Q: What is the target?

A: A DUF4124 domain-containing protein from Shewanella, or possibly one domain of it. The binder is a 65-residue minibinder that meets it with two helices.

Q: The target sequence is: MIINIVNLADSAMLSTNRCCLLGVLLLAGTSASAEDSKLIYKCTAQDQVIFSQQPCPSDYTQHQLEYHYGLATETATQNPADDPLLRLLAQKNLTEAQLRRWLETEIYRLQQEHSYLEMLRTGELQKLDRERYWEHIAASAPAFLQKQRKINQHYDGLQQSNQQQLTRLQEYKLQLAE

The starting binder is: SFEEMSLKEQIKTIDDSIDGGMIALYILLNSVDSDDAKKKIFELRMFLASARIKLGEVDKIVAAQ

Co-folded model of the target and the binder:
Amino acid sequence: MIINIVNLADSAMLSTNRCCLLGVLLLAGTSASAEDSKLIYKCTAQDQVIFSQQPCPSDYTQHQLEYHYGLATETATQNPADDPLLRLLAQKNLTEAQLRRWLETEIYRLQQEHSYLEMLRTGELQKLDRERYWEHIAASAPAFLQKQRKINQHYDGLQQSNQQQLTRLQEYKLQLAE
Amino acid sequence: SFEEMSLKEQIKTIDDSIDGGMIALYILLNSVDSDDAKKKIFELRMFLASARIKLGEVDKIVAAQ
């Protein structure tokens, strides 16, 4: 289901909003896969990228993404030293103007990410509370409170990481002077 | 069909559709090269996240019926 939406969006360089309505109808069929986490495979080969809910063909380089409530994170190998800023700085032809534009865009992304994560937290807590309500579970139930705490801990960690990166890039931009 | 579903199932179906759109936006974000397009995609996923919050409010009201 999710991969089909991606393929439609990726190849729809023409179409537009009208194709999205068809995608919605397809999802309304027998969509039974709304869970807490989903596994998505990003399959790359030369100049081709395919997203699939099934493992990649052997000719492809496979990356695993864990999707949970509006966030996709790479769950397989995460190299802590794989730093987008350092990767950019290694380019031979990088100009100062290109570096400043990248920094401005990435800082904007990280600022938006903060608000986005808070909206995701709110929605996920809301979803948990609705499930409790439908199951007639008290808001004081220890199992419910533990799930609440787990959600908050997850988003607190994401926000801490986001803030650290934002601060780092803002300081780097100031060091460029001017 | 959608009309034959219960209200709870209809709301869940809508929420699942929004979730699918958010996943598609993640994939689209990783496919575009334009910084301007990336900024608009960041903003668009914010709108979808907000819509899920509003849908959750509808779900709670319906559950109280």

Where is the site?

A: It combines a helical face of the target, roughly Thr105 to Trp134, with strands and a loop bearing Phe51, Tyr67 and Tyr69. All structures and effects described here are computed, and none is confirmed by experiment. Each variant is compared with the template, the best design so far.

Q: What do the binder replacements D19Q and A49Q do?

A: The variant is predicted to bind worse. On the first helix, Asp19 hydrogen-bonds to target Tyr67, whereas Gln19 finds no steady partner. On the second, Ala49 lies against target Tyr116 and Met119; Gln49 trades Tyr116 for Leu120 and bonds to Met119's backbone. The binder shifts, and its Ile23 and Tyr26 lose strand contacts, which may outweigh that bond.

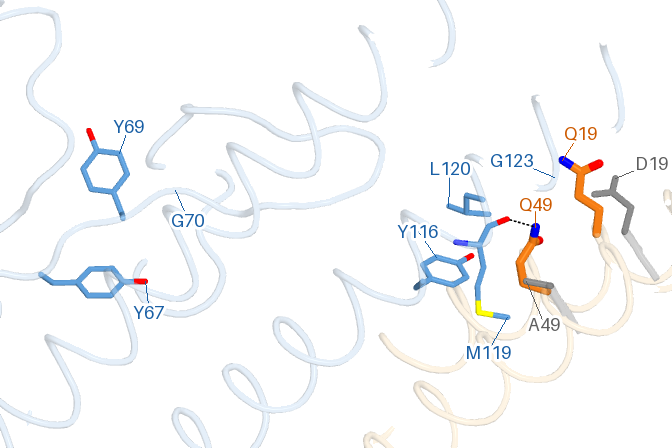
A49Q and D19Q near target Tyr67, Tyr116 and Met119, with old side chains gray, new ones orange and target residues blue. Here and below, any dashes link polar atoms that lie close in one sampled model; a bond that most other predictions lack is treated as absent in the text.

Q: What about I27M with I53A?

A: Predicted affinity is much lower. Met27 keeps Ile27's contact with target Phe51 and adds Ile40. On the second helix, Ile53 rests on target Met119 and Thr122, but Ala53 only grazes Gln126. Lost nonpolar packing is the likelier cause.

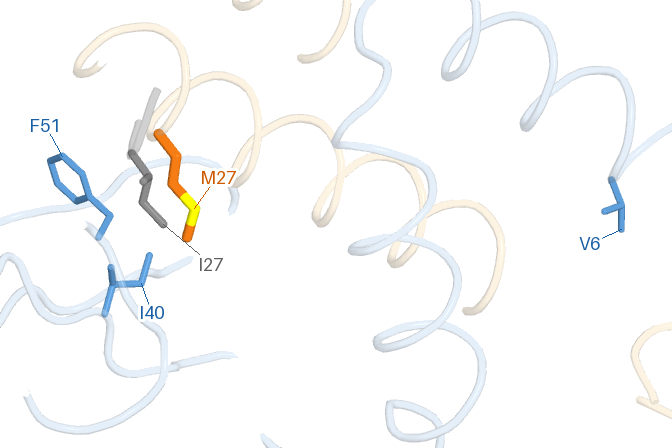
I27M beside target Ile40 and Phe51.

Q: And R45W with A63F?

A: This variant is predicted to bind far more weakly. In the template, Arg45 forms a salt bridge with target Glu113 and lies against Tyr116, while Ala63 touches Tyr133 and Trp134. The variant cannot be placed reliably, so lost charge pairing and crowding are only possible explanations.

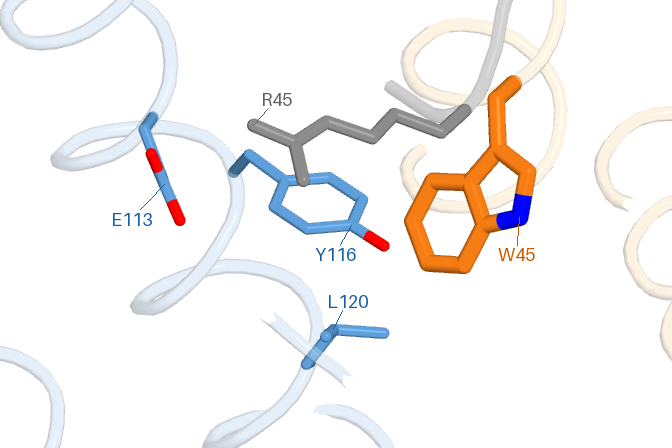
R45W with target Glu113, Tyr116 and Leu120.

Q: How does S17Y with K39T fare?

A: Predicted affinity is essentially unchanged. Neither serine nor tyrosine at binder position 17 steadily touches the target. Thr39 meets target Tyr108 as Lys39 does, suggesting that this contact needs no positive charge.

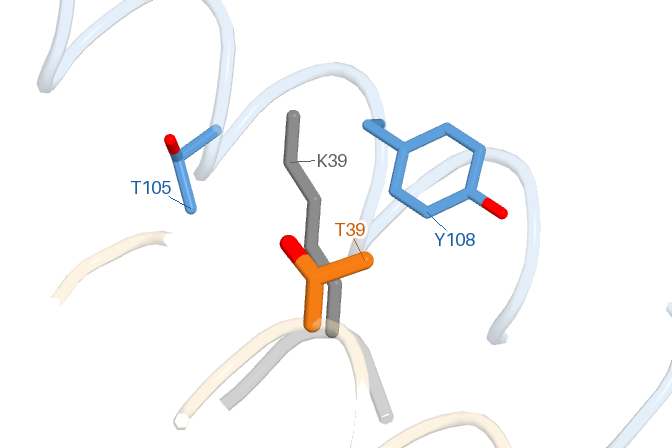
K39T beside target Thr105 and Tyr108.

Q: What follows from D19E and A49D?

A: Predicted affinity decreases sharply, and no dependable binding arrangement emerges. Glutamate lengthens the side chain that bonds to target Tyr67. Aspartate puts a charge where alanine meets target Tyr116 and Met119, which could be costly to bury.

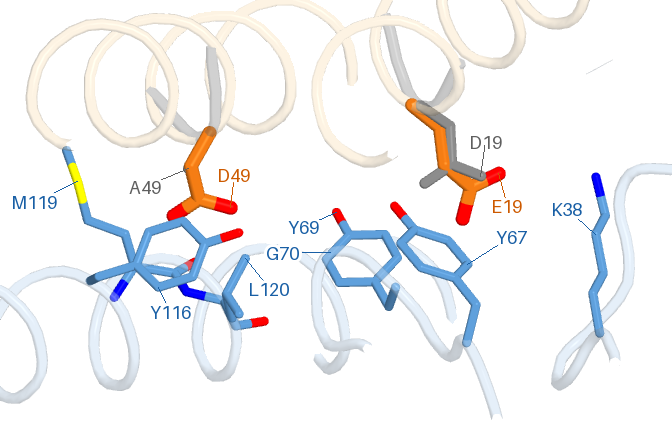
D19E and A49D laid onto the template's pose, near target Tyr67, Tyr116 and Met119.

Q: And D19E with R45Q?

A: The pair is predicted to bind much worse. The binder moves, and Glu19 leaves target Tyr67, merely brushing Val6 and Lys127. Gln45 still lies on target Tyr116 but, being neutral, cannot form the salt bridge to Glu113. A new bridge from binder Asp15 to target Arg130 apparently does not compensate.

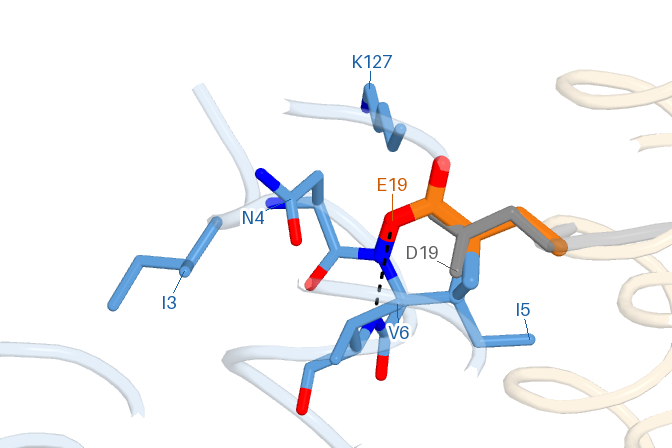
D19E near target Val6 and Lys127, with the old binder laid onto the new pose.

Q: What happens with S31E and K39I?

A: The variant is predicted to bind about as well as the template. Binder position 31, at the end of the first helix, has no steady target contact before or after. Ile39 keeps the contact with target Tyr108, again suggesting a tolerant position.

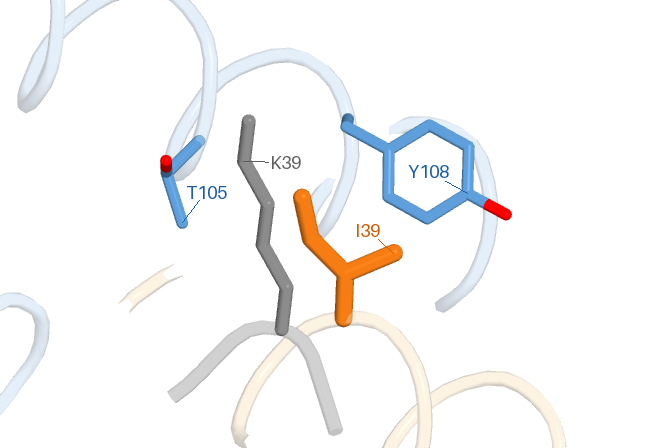
K39I next to target Thr105 and Tyr108.

Q: What of M46S with I53K?

A: Predicted affinity is far lower. Met46, in the middle of the second helix, packs against target Ser115, Tyr116 and Met119, while the short Ser46 hardly reaches that surface. Lys53 keeps target Thr122 but loses Met119. Both replacements thin the packing around Met119, a plausible cause.

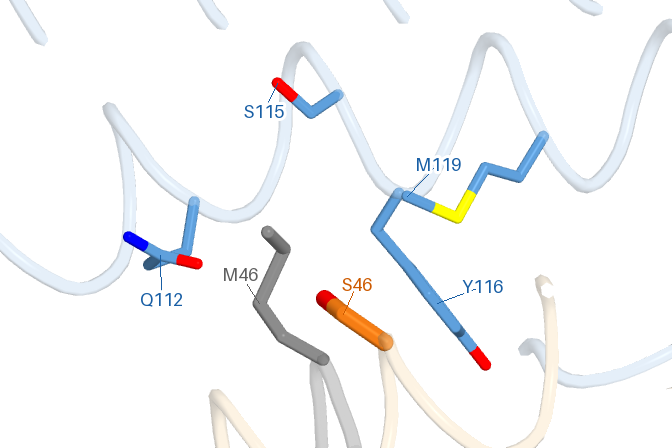
M46S facing target Gln112, Ser115, Tyr116 and Met119.

Q: And K8Q with I53S?

A: This one is predicted to bind more weakly. Gln8, early in the first helix, touches target Trp134 as Lys8 does. Small, polar Ser53 loses target Met119 and only skims Thr122 and Gln126. Binder Asp19 also loses some of its hold on target Tyr67, so the cause may be shared.

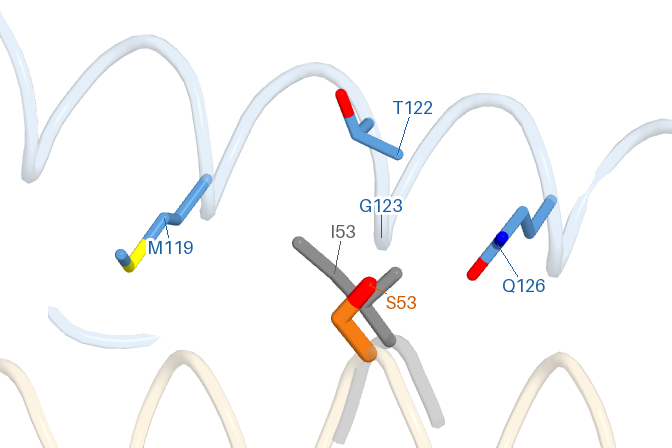
I53S near target Met119, Thr122 and Gln126.

Q: What does D19Q do alongside I53K?

A: Predicted affinity decreases greatly, and the binder has no trustworthy placement. The template's contacts with target Tyr67 and Met119 may both be disturbed, but there are no new contacts to check that against.

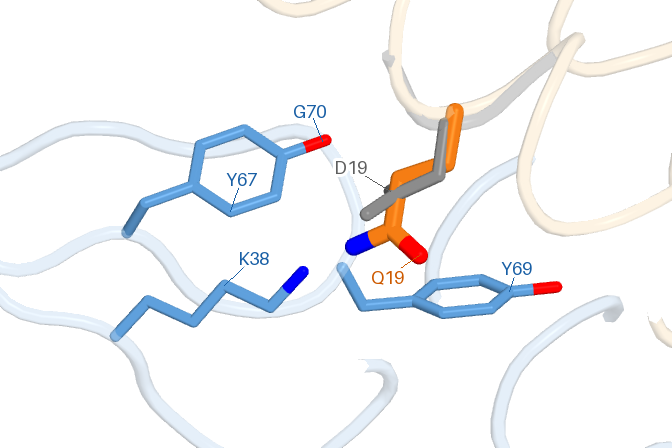
D19Q laid onto the template's pose, near target Lys38, Tyr67 and Tyr69.

Q: How about K8R and M46K?

A: Predicted affinity increases, and this variant becomes the template. Arg8 retains the contact with target Trp134. Like methionine, Lys46 packs against target Tyr116 and Met119, but it also hydrogen-bonds to Gln112 and Ser115. A long carbon chain with a polar tip seems to suit this mixed surface, though Arg8 may contribute too.

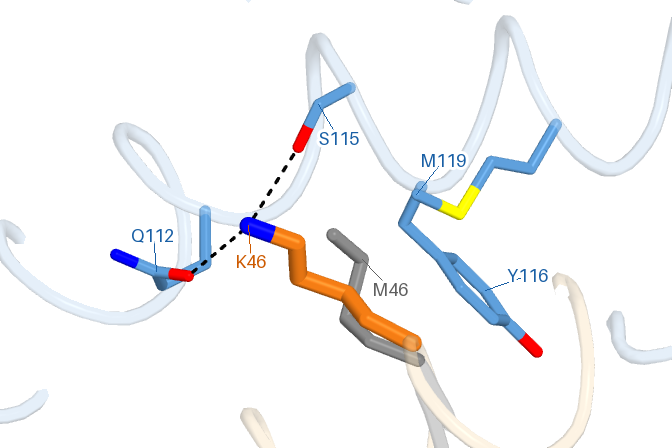
M46K among target Gln112, Ser115, Tyr116 and Met119.

Q: What do D19L and F42V do to that template?

A: Predicted affinity stays about level, so neither is kept. In this template Asp19 pairs with target Lys38 and touches Tyr67; Leu19 touches Gly70 instead. On the second helix, Phe42 covers target Thr105, Tyr108 and Arg109, while Val42 meets Arg109 and Gln112. The binder shifts and its Asn30 gains a hydrogen bond to target Lys42, perhaps offsetting the losses. Asp19 thus appears replaceable in some settings.

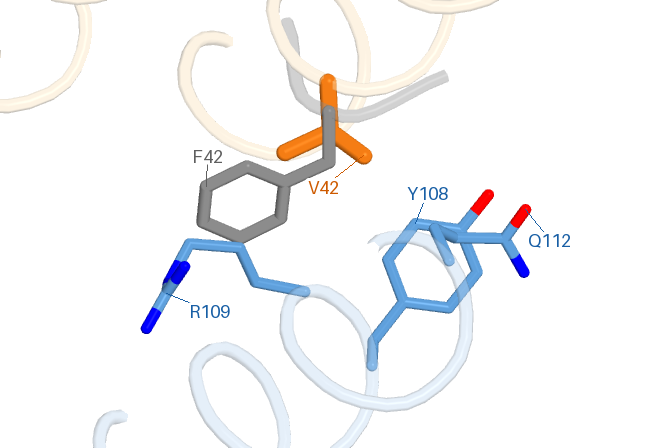
F42V near target Tyr108, Arg109 and Gln112, with the old binder laid onto the new pose.

Q: And M22F with R45H?

A: The variant is predicted to bind much more weakly. On the first helix, Phe22 keeps Met22's contact with target Tyr116 and adds Tyr67 and Gly70. His45 still touches Tyr116 but loses arginine's hydrogen bond to it and the salt bridge to target Glu113. The binder also shifts, so either the lost bonds or the added bulk could be responsible.

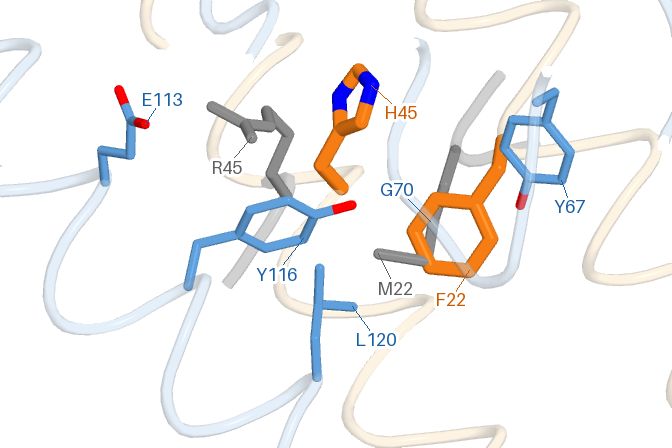
M22F and R45H with target Tyr67, Gly70, Glu113 and Tyr116.

Q: What comes of I23L and F42L?

A: This pair is predicted to bind more tightly, and both replacements enter the template. Leu23 keeps isoleucine's packing with target Ile40 and Tyr67, drops Gln53, and gains a backbone hydrogen bond with Tyr67. Leu42 stays on target Tyr108 and Arg109 but leaves Thr105. Leucine's shape may seat the helices better, although the contacts do not clearly explain the gain.

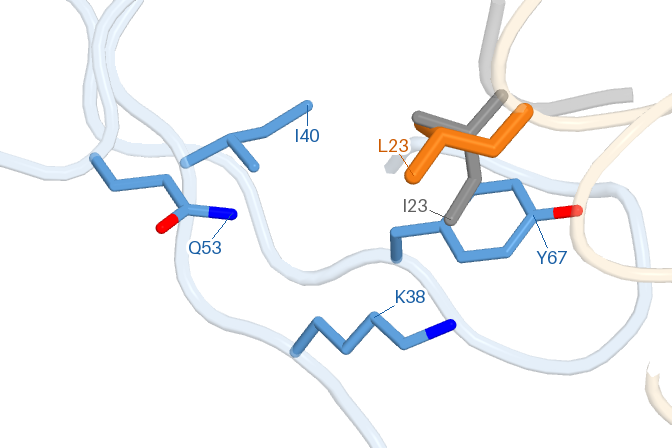
I23L beside target Ile40, Gln53 and Tyr67.

Q: What about D19W with L42Y?

A: Predicted affinity is lower. Trp19 replaces aspartate's hydrogen bonding with a bond to the backbone of target Tyr67, and spreads over Tyr69 and Gly70. Tyr42 trades target Tyr108 for Gln112. The binder shifts, breaking the bonds from its Leu23 to target Tyr67 and its Lys46 to target Ser115. The larger rings may push it out of position.

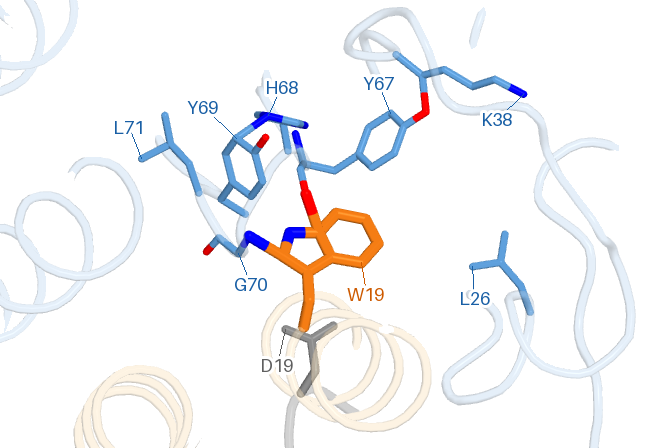
D19W near target Tyr67, Tyr69 and Gly70.

Q: Which design is best overall?

A: The one carrying K8R, I23L, F42L and M46K. It is predicted to bind far better than the start, with a confidently modelled interface.

Its sequence is: SFEEMSLREQIKTIDDSIDGGMLALYILLNSVDSDDAKKKILELRKFLASARIKLGEVDKIVAAQ

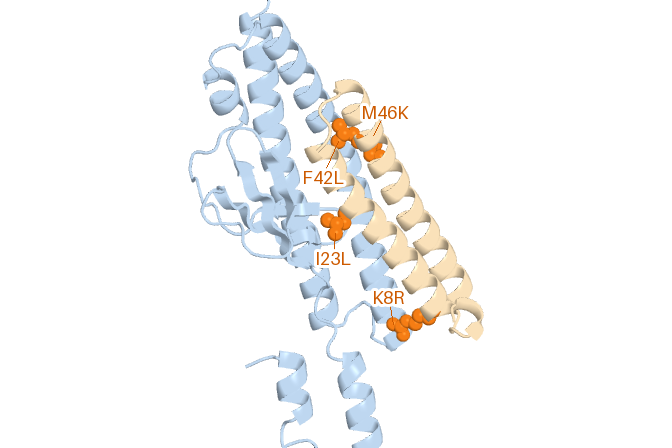
The final complex, with the target pale blue, the binder pale orange and side chains that differ from the start as orange spheres.

Q: What does this target want from a binder?

A: Along the target's helical face, the predictions favor binder Arg45 opposite Glu113, a long chain with a polar tip at 46, small Ala49 and nonpolar Ile53 against Met119, and leucine at 42 against Tyr108 and Arg109. Near Trp134, they favor the design with Arg8 and Ala63.

On the strand side, they favor binder Asp19 and Leu23 at target Tyr67, with binder Tyr26 and Ile27 covering target Phe51. Binder positions 17, 31 and 39 look tolerant.

The predictions weigh against losing the arginine at 45, shortening 46, putting small or charged residues at 53, and placing larger polar ones at 49. Glutamine, glutamate and tryptophan at 19 also appear only in variants predicted to bind worse. Since every replacement comes with a partner, these preferences for single positions remain inferences.